# Binder variants against a DnaD domain protein

Target, a DnaD domain protein from Alicyclobacillus (possibly one domain of it): MSTAQPAETSKRNFMMSTEIFEQPNIDIYAQMIFIVMRSYAGEATVPTLDELAKYGRMTDKQAVKALQDLVNHRILTHKLFRQIIGDFADDRLSWAAKGILAFCKDHRMAGLRDIINMASQSGDNEHTIRKALRELRDLGYLEDYPELKKTTN

Starting design, an 80-residue minibinder: MSIFEIFLEKYDGDEDVKMKNRDVEFLVDVILDFHEVLQENPNKEEKKKLRKSFKKFLRSFGNEDEPEEFKDYLRRLAKR

Structure prediction before any mutation:
Amino acid sequence: MSTAQPAETSKRNFMMSTEIFEQPNIDIYAQMIFIVMRSYAGEATVPTLDELAKYGRMTDKQAVKALQDLVNHRILTHKLFRQIIGDFADDRLSWAAKGILAFCKDHRMAGLRDIINMASQSGDNEHTIRKALRELRDLGYLEDYPELKKTTN
Amino acid sequence: MSIFEIFLEKYDGDEDVKMKNRDVEFLVDVILDFHEVLQENPNKEEKKKLRKSFKKFLRSFGNEDEPEEFKDYLRRLAKR
Repeated sequence: MSTAQPAETSKRNFMMSTEIFEQPNIDIYAQMIFIVMRSYAGEATVPTLDELAKYGRMTDKQAVKALQDLVNHRILTHKLFRQIIGDFADDRLSWAAKGILAFCKDHRMAGLRDIINMASQSGDNEHTIRKALRELRDLGYLEDYPELKKTTN
Repeated sequence: MSIFEIFLEKYDGDEDVKMKNRDVEFLVDVILDFHEVLQENPNKEEKKKLRKSFKKFLRSFGNEDEPEEFKDYLRRLAKR
């Protein structure tokens, strides 16, 4: 856990492009998160969601949206987004998608049939599973599971 | 794991500004004031001038000229 603030008690330097502040499609919350993220550029650890919200002067919900906006603009990778908010704390994922992700972490070579077989034991049909897989693909979670990524195209 | 490995440099523009971490809180305050003034200004030409002034402020901020001057300017604009 981190107790350090990026402001008055830190003497680190960081570099930041100013062009993000001229983009009309990037709102103030995304701009503030970008600044705070850039201030961590020399750190060994990634800032927590709470630190980003605190130093960016927004709510946790606003910070998640701002992080997603940065991902959509390809300023932030899906990998870093997931690292900050945590896979199972991602409220954009349905319960089915979270269940699939948990299964895949224990069964990295699982294919679609394996997931459907697992889901039939919990009462989920194939349609629900395919929808959940598309959620995971669209949010970047299938980058480590290429067999499943193919099935969602 | 380095943040640089997974943070895309899409906005690696022509000019980067060197900032001290202690200045982040002040910069956030300025951005909040700038946003408020920008949203409340009905004049498109004045908004354009304000954005240019903000960019000029950001480019000079790391050089420690007069960081409070832009914030005072924003306060005057907010009073109308």

Nothing described here was made or tested in a laboratory; structures and binding effects alike are computed predictions.

## N21Q

Predicted binding change for the N21Q substitution: none. The starting design remained the current lead, with N at position 21.

Position 21 opens helix 2 of the binder. The starting design had no pose reliable enough to show what N21 touched. In the variant, Q21 paired backbone to backbone with the target's R12 and lay against the target's S39. Q is N with a slightly longer chain and the same amide group, which may be why little changed.

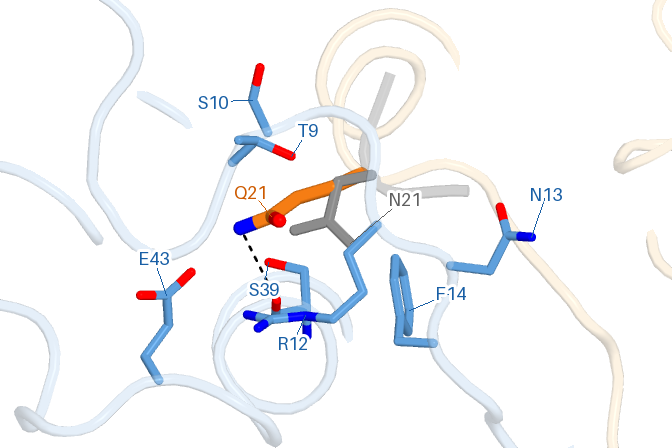
N21Q in the binder, with the old side chain in gray, the new one in orange and target residues including R12, F14 and S39 in blue. In every panel, a dashed line is a polar contact in that particular model; the text counts only contacts that most of the models share.

## V28L

V28L in the binder, compared with the current lead, was predicted to produce tighter binding. L28 was carried forward.

Position 28 lies in helix 2. Contacts for V28 could not be read, again for want of a dependable pose. L28 sat against the target's M32, I35 and R57, a mostly greasy patch. The larger hydrophobic side chain probably filled that patch better than V could.

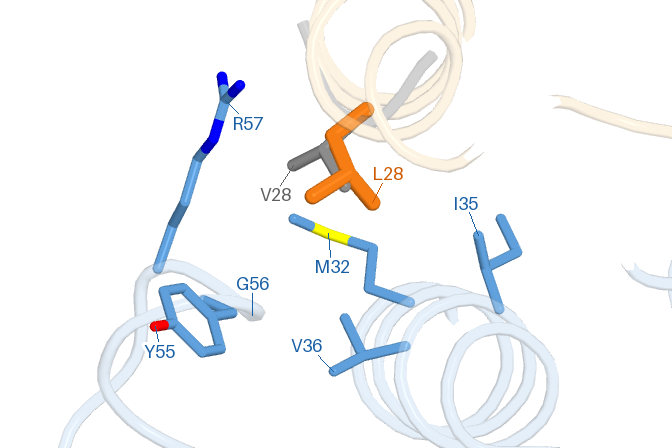
V28L in the binder, near the target's M32, I35 and R57.

## E25G

The E25G variant was predicted to lose affinity for the target. The current lead kept E25.

E25 is in helix 2, one turn before L28. In the lead its side chain formed a salt bridge with the target's R57, and its backbone also hydrogen-bonded to that residue. The G25 variant gave no trustworthy pose, so its new contacts are unknown. G has no side chain and cannot supply the negative charge that R57 had been paired with, which likely accounts for the loss.

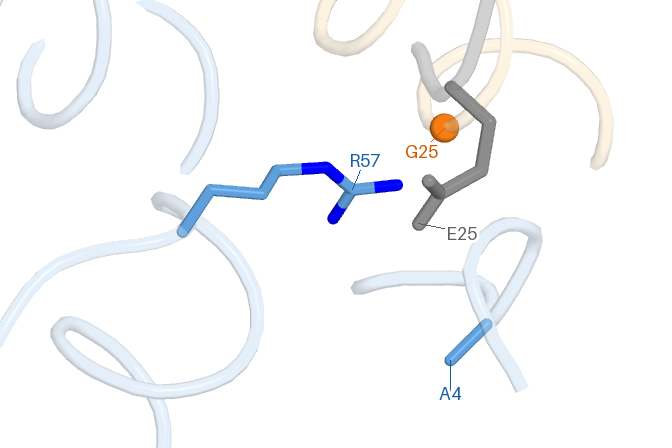
E25G in the binder, near the target's R57.

## L8F, K10R, F54H

Modeling suggested that, upon L8F, K10R and F54H together, the binder lost affinity for the target. None of the three was kept.

In the current lead, L8 in helix 1 rested on the target's I75 and L76, K10 in the following loop lay along R74, and F54 in helix 3 covered F21. No pose of the variant was firm enough to show what replaced these contacts. Swapping F54 for the more polar H may have weakened the contact with the target's F21, but the three substitutions came together and the loss cannot be assigned to one.

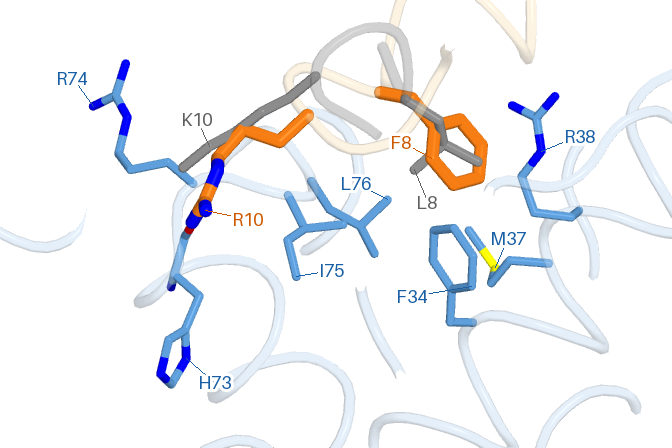
L8F and K10R in the binder, near the target's R74, I75 and L76.

## K18H

In silico, K18H should lower affinity for the target. K18 stayed in the current lead.

Position 18 is on the binder's strand 1, where K18 lay against the target's N13 and M15. The contacts of H18 could not be modelled with confidence. This was a single substitution, so the predicted loss belongs to it. One plausible reason is that H lacks the long, flexible chain that K had laid over those two residues.

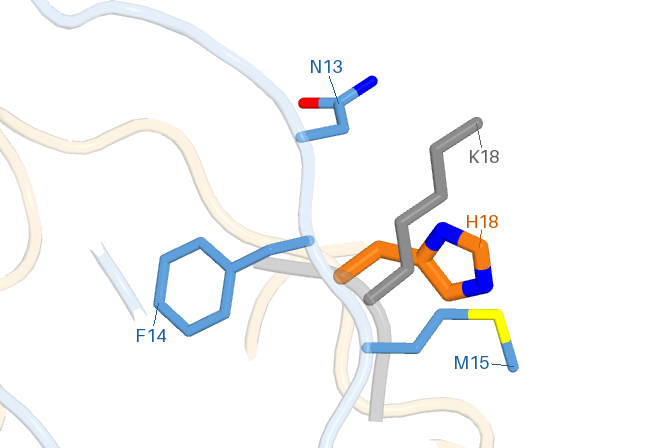
K18H in the binder, near the target's N13 and M15.

## L8I, D12E, M19L

Re: L8I, D12E and M19L on this binder, the variant was predicted to bind the target about as well as the current lead, which was left unchanged.

I8 kept its contact with the target's I75 but lost the one with L76. D12, in the loop before strand 1, had formed a salt bridge with the target's R38; E12 did not, and came only marginally near E19. L19, on strand 1, kept everything M19 had: backbone pairing with the target's F14 and packing against F14 and M16. The swap of one hydrophobic residue for another at 19 seems to have been tolerated, though a small effect could be masked by the other two substitutions.

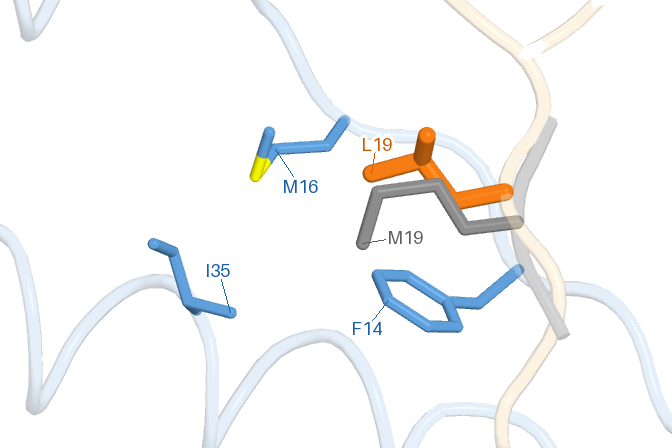
M19L in the binder, near the target's F14 and M16.

## E15T, K18W, M19W

Predicted binding change for E15T, K18W and M19W together: a decrease. The current lead kept E15, K18 and M19.

All three positions sit at or beside strand 1. E15 paired through its backbone with the target's T18, although its negative charge was close to the target's E22. K18 covered N13 and M15, and M19 paired with F14 while packing on F14 and M16. The variant had no pose sound enough to show which of these survived. Two bulky W side chains side by side may have been too large for this edge, but the trial does not separate them from E15T.

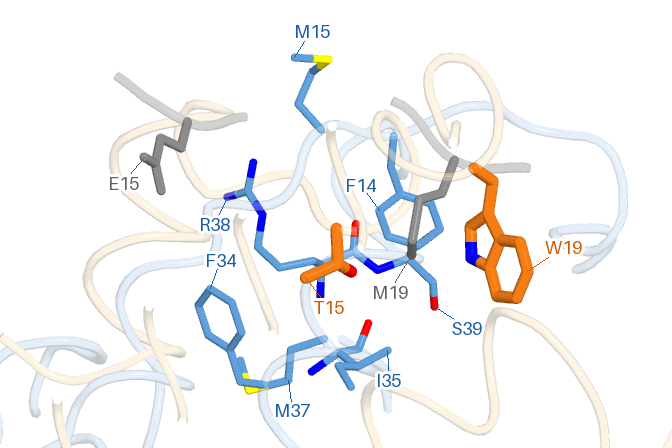
M19W and E15T in the binder, laid onto the earlier design's pose, near the target's F14, M15 and I35.

## D14N, M19I, N21K

D14N, M19I and N21K in the binder, compared with the current lead, were predicted to produce tighter binding. All three were carried forward.

Position 14, in the loop before strand 1, had no steady contact with the target before or after. I19 reproduced the contacts of M19 with the target's F14 and M16. The visible change was at 21. N21 had hydrogen-bonded to the backbone of the target's T9 and S39; K21 instead reached the backbone of K11 and A41 and formed a salt bridge with E43, keeping the backbone pairing with R12. The new charge pair with E43 is the likeliest source of the gain, but no variant isolated it. Some contacts elsewhere disappeared, including the salt bridge between the binder's D12 and the target's R38.

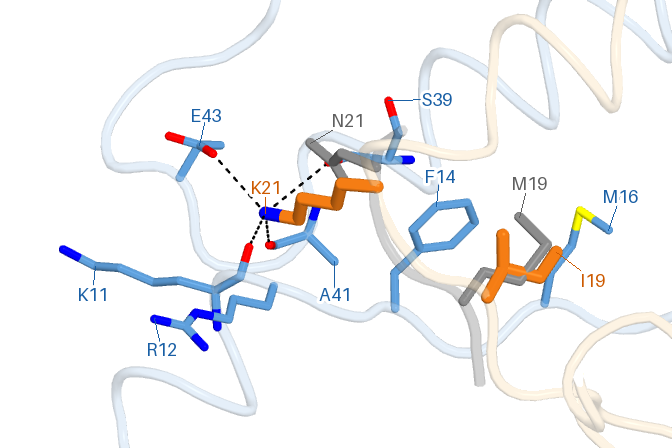
N21K and M19I in the binder, near the target's K11, F14, A41 and E43.

## Y11E

The Y11E variant was predicted to keep the affinity of the current lead, which retained Y11.

Y11, in the loop after helix 1, lay against the target's E19, I20 and I75. E11 held no steady contact with the target. Losing an aromatic contact without a predicted penalty suggests that Y11 contributed little here.

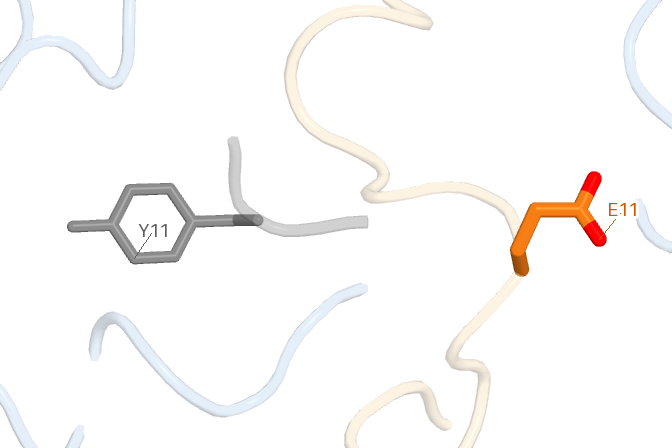
Y11E in the binder, with the old binder laid onto the new pose and no target residue close enough to be drawn.

## E15D

Modeling suggested that, upon E15D, the binder retained its affinity for the target. E15 stayed in the current lead.

The backbone pairing between position 15 and the target's T18 survived, but a second hydrogen bond from the binder's backbone to T18 did not. D15 also brought its negative charge near that of the target's E19, while the binder's K55 gained contact with T18. With the charge unchanged and the main pairing intact, a similar result is unsurprising.

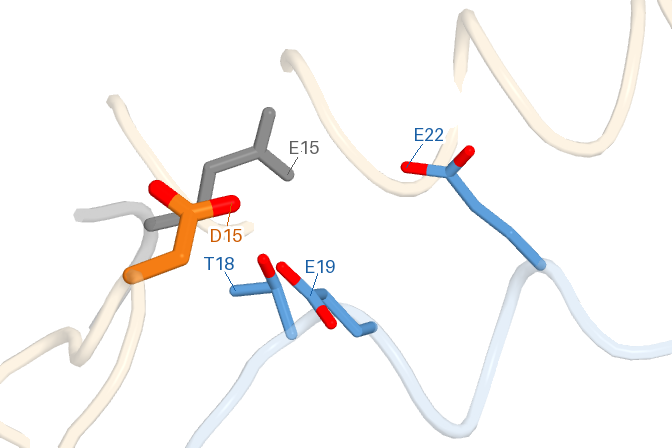
E15D in the binder, near the target's T18, E19 and E22.

## K18R, I19S, L28Y

In silico, K18R, I19S and L28Y together should lower affinity for the target, and by a large margin. The current lead kept K18, I19 and L28.

In the lead, K18 lay on the target's N13 and M15, I19 paired with F14 and packed on F14 and M16, and L28 covered M32, I35 and R57. The variant's own pose was too uncertain to read. S19 is small and polar where I19 had met hydrophobic side chains, a probable part of the loss, but the shares of the three substitutions are unknown.

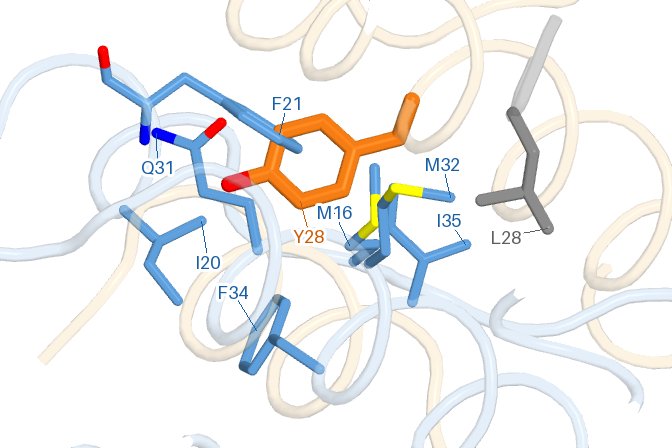
L28Y in the binder, laid onto the earlier design's pose, near the target's M32, F34 and I35.

## I31L

Re: I31L on this binder, the variant was predicted to bind the target more tightly than the current lead. L31 was carried forward.

Position 31 lies in helix 2, one turn after L28. I31 had packed on the target's F21 and I28; L31 packed on F21, Q31 and M32. Elsewhere, the binder's R51 settled against E22 and P24, and K55 formed a salt bridge with E19. I and L are equally hydrophobic in broad terms, so the difference probably lies in the shape of the side chain.

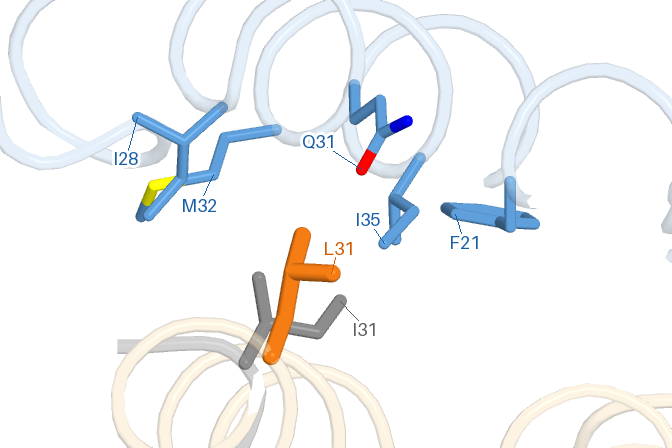
I31L in the binder, near the target's F21, I28, Q31 and M32.

## E5S, E25P, F54S

Predicted binding change for E5S, E25P and F54S together: a large decrease. The current lead was kept.

Position 5, in helix 1, touched nothing steadily before or after. P25 rested on the target's Y55 but gave up both the salt bridge and the backbone hydrogen bond that E25 had made with R57. S54 had only a trace of F54's contact with F21. Losing the charge that paired with R57 probably hurt, as it may have with E25G, but F54S could also have contributed.

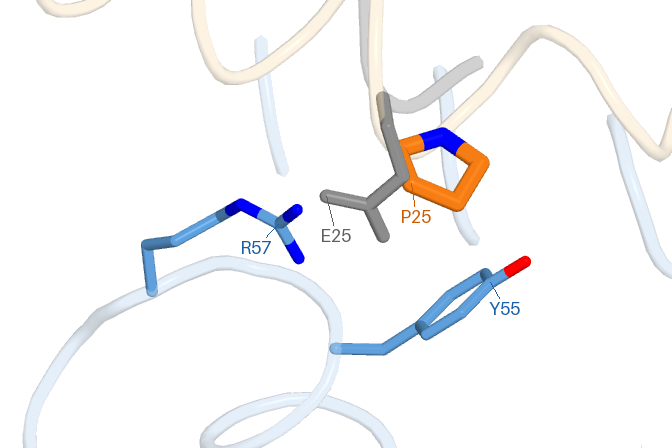
E25P in the binder, near the target's Y55 and R57.

## I3E, L32I, N63T

I3E, L32I and N63T in the binder, compared with the current lead, were predicted to produce tighter binding. All three were carried forward.

I3, near the start of helix 1, had no steady contact; E3 hydrogen-bonded to the target's T77 and packed on K79 and L80. I32, in helix 2, kept the contact with I28 but lost the one with M32. Position 63, in helix 3, touched nothing either way. The binder's F4 also gained contact with Y40 and P47. An acidic side chain suits a neighborhood holding a polar T and a positive K, so E3 is a likely contributor, though not an isolated one.

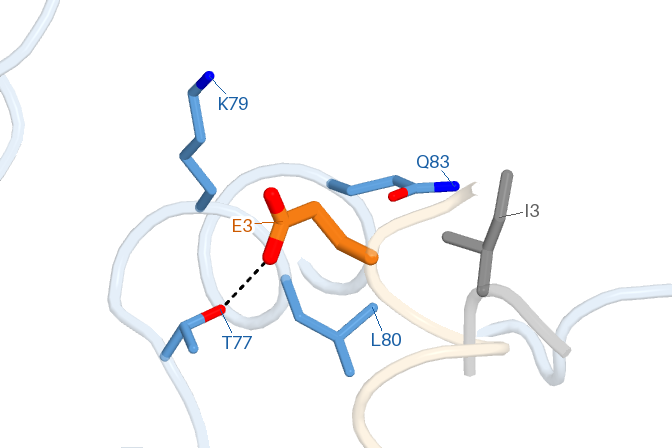
I3E in the binder, with the old binder laid onto the new pose, near the target's T77, K79 and L80.

## S2D

The S2D variant was predicted to keep the affinity of the current lead, which retained S2.

Neither S2 nor D2, in the loop before helix 1, held a steady contact with the target. The hydrogen bond from K21 to the backbone of the target's K11 was lost, with no clear effect on the prediction.

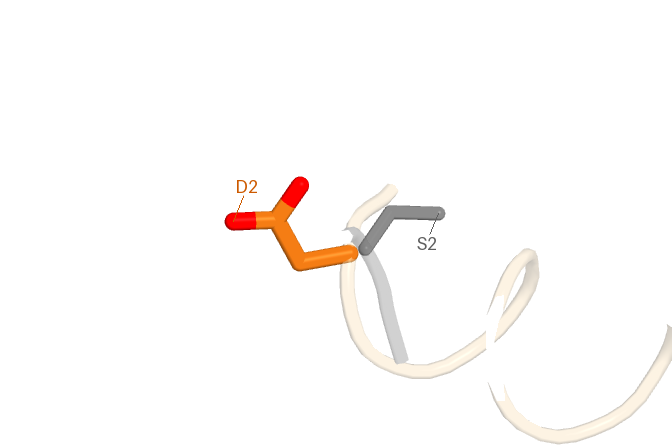
S2D in the binder, with no target residue close enough to be drawn.

## D72R

Modeling suggested that, upon D72R, the binder retained its affinity for the target. D72 stayed.

Position 72, in helix 4, made no steady contact with either residue. Even a reversal of charge seems to matter little this far from the target.

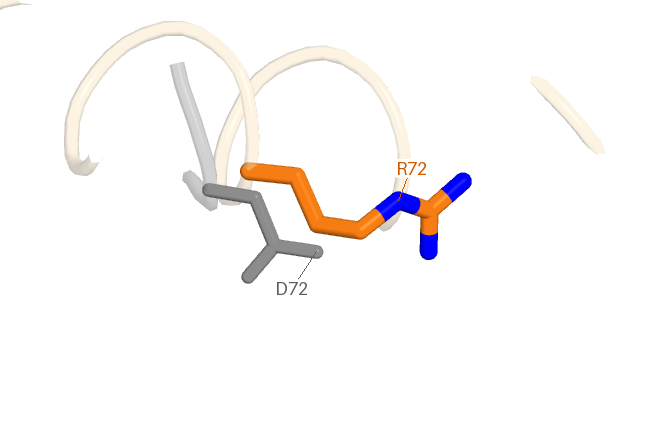
D72R in the binder, with no target residue close enough to be drawn.

## L31M

In silico, L31M should lower affinity for the target. The current lead kept L31.

M31 still packed on the target's F21, Q31 and M32 and added I35, but lost I28, which the binder's I32 also stopped touching. The contact changes are mixed and do not clearly explain the drop.

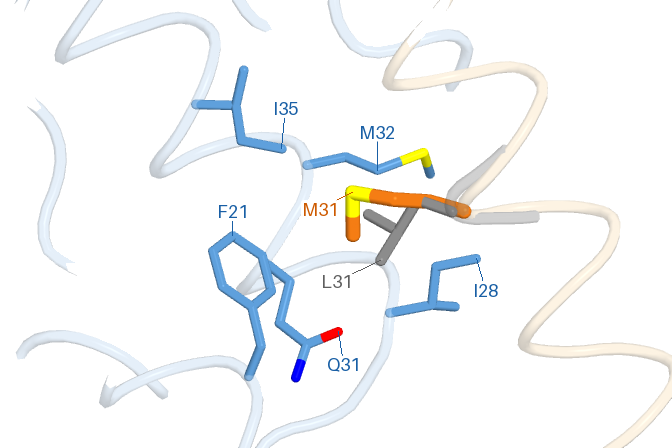
L31M in the binder, near the target's F21, I28, M32 and I35.

## K52R

Re: K52R on this binder, the variant was predicted to bind the target just like the current lead, which kept K52.

Position 52, in helix 3, had no steady contact before or after, and the charge was unchanged. As with S2D, K21 lost its hydrogen bond to the backbone of K11 without a visible penalty.

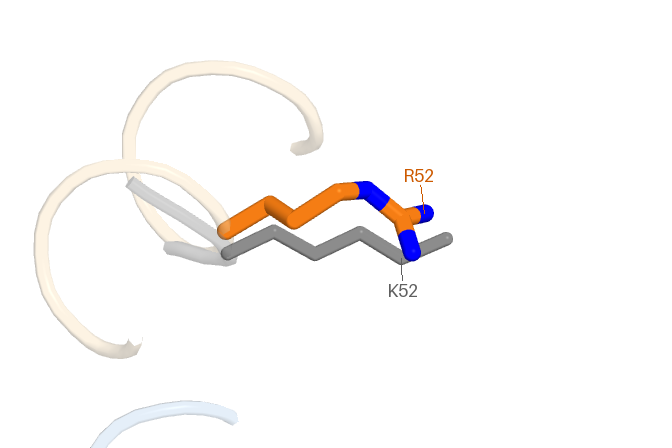
K52R in the binder, with no target residue close enough to be drawn.

## Final design

The best design overall was the lead formed by I3E, L32I and N63T on top of the earlier gains. It was predicted to bind far better than the starting design, and its modelled interface was confident.

Final sequence: MSEFEIFLEKYDGNEDVKIKKRDVEFLLDVLIDFHEVLQENPNKEEKKKLRKSFKKFLRSFGTEDEPEEFKDYLRRLAKR

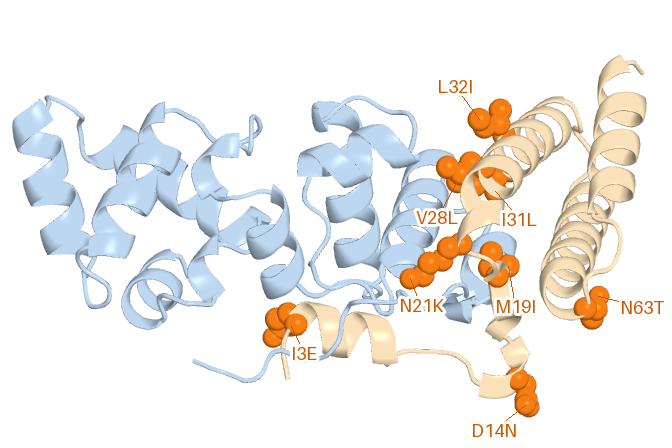
The whole final complex, with the target in pale blue, the binder in pale orange and the side chains that differ from the start as orange spheres.

## What this target wants from a binder

The predictions favor a binder whose helix 2 presents a hydrophobic face to the target's F21, I28, M32 and I35. L was preferred to V at position 28, and to both I and M at 31, so shape appears to count as well as greasiness. On the same helix, an acid at 25 is favored opposite the target's R57: G alone was predicted to be worse, and P did badly in company.

Strand 1 runs along the target's N13 to T18. The predictions favor K at 18, where H alone was worse, and a hydrophobic residue at 19, where L and I appeared in variants that held or gained, while W and S appeared in ones that lost. At 21, K is favored for its reach to the target's E43, and at 3, E for its place beside T77 and K79, though both arrived with other substitutions. F at 54 is worth keeping against the target's F21, since both polar replacements came in losing variants, again never alone.

Positions 2, 52 and 72 tolerated the changes tried and offer little leverage, and Y11 was replaceable by E despite its contacts. What the predictions advise against is removing the charge at 25, trimming or reshaping the hydrophobic side chains of helix 2, and placing small polar residues against the target's greasy surface.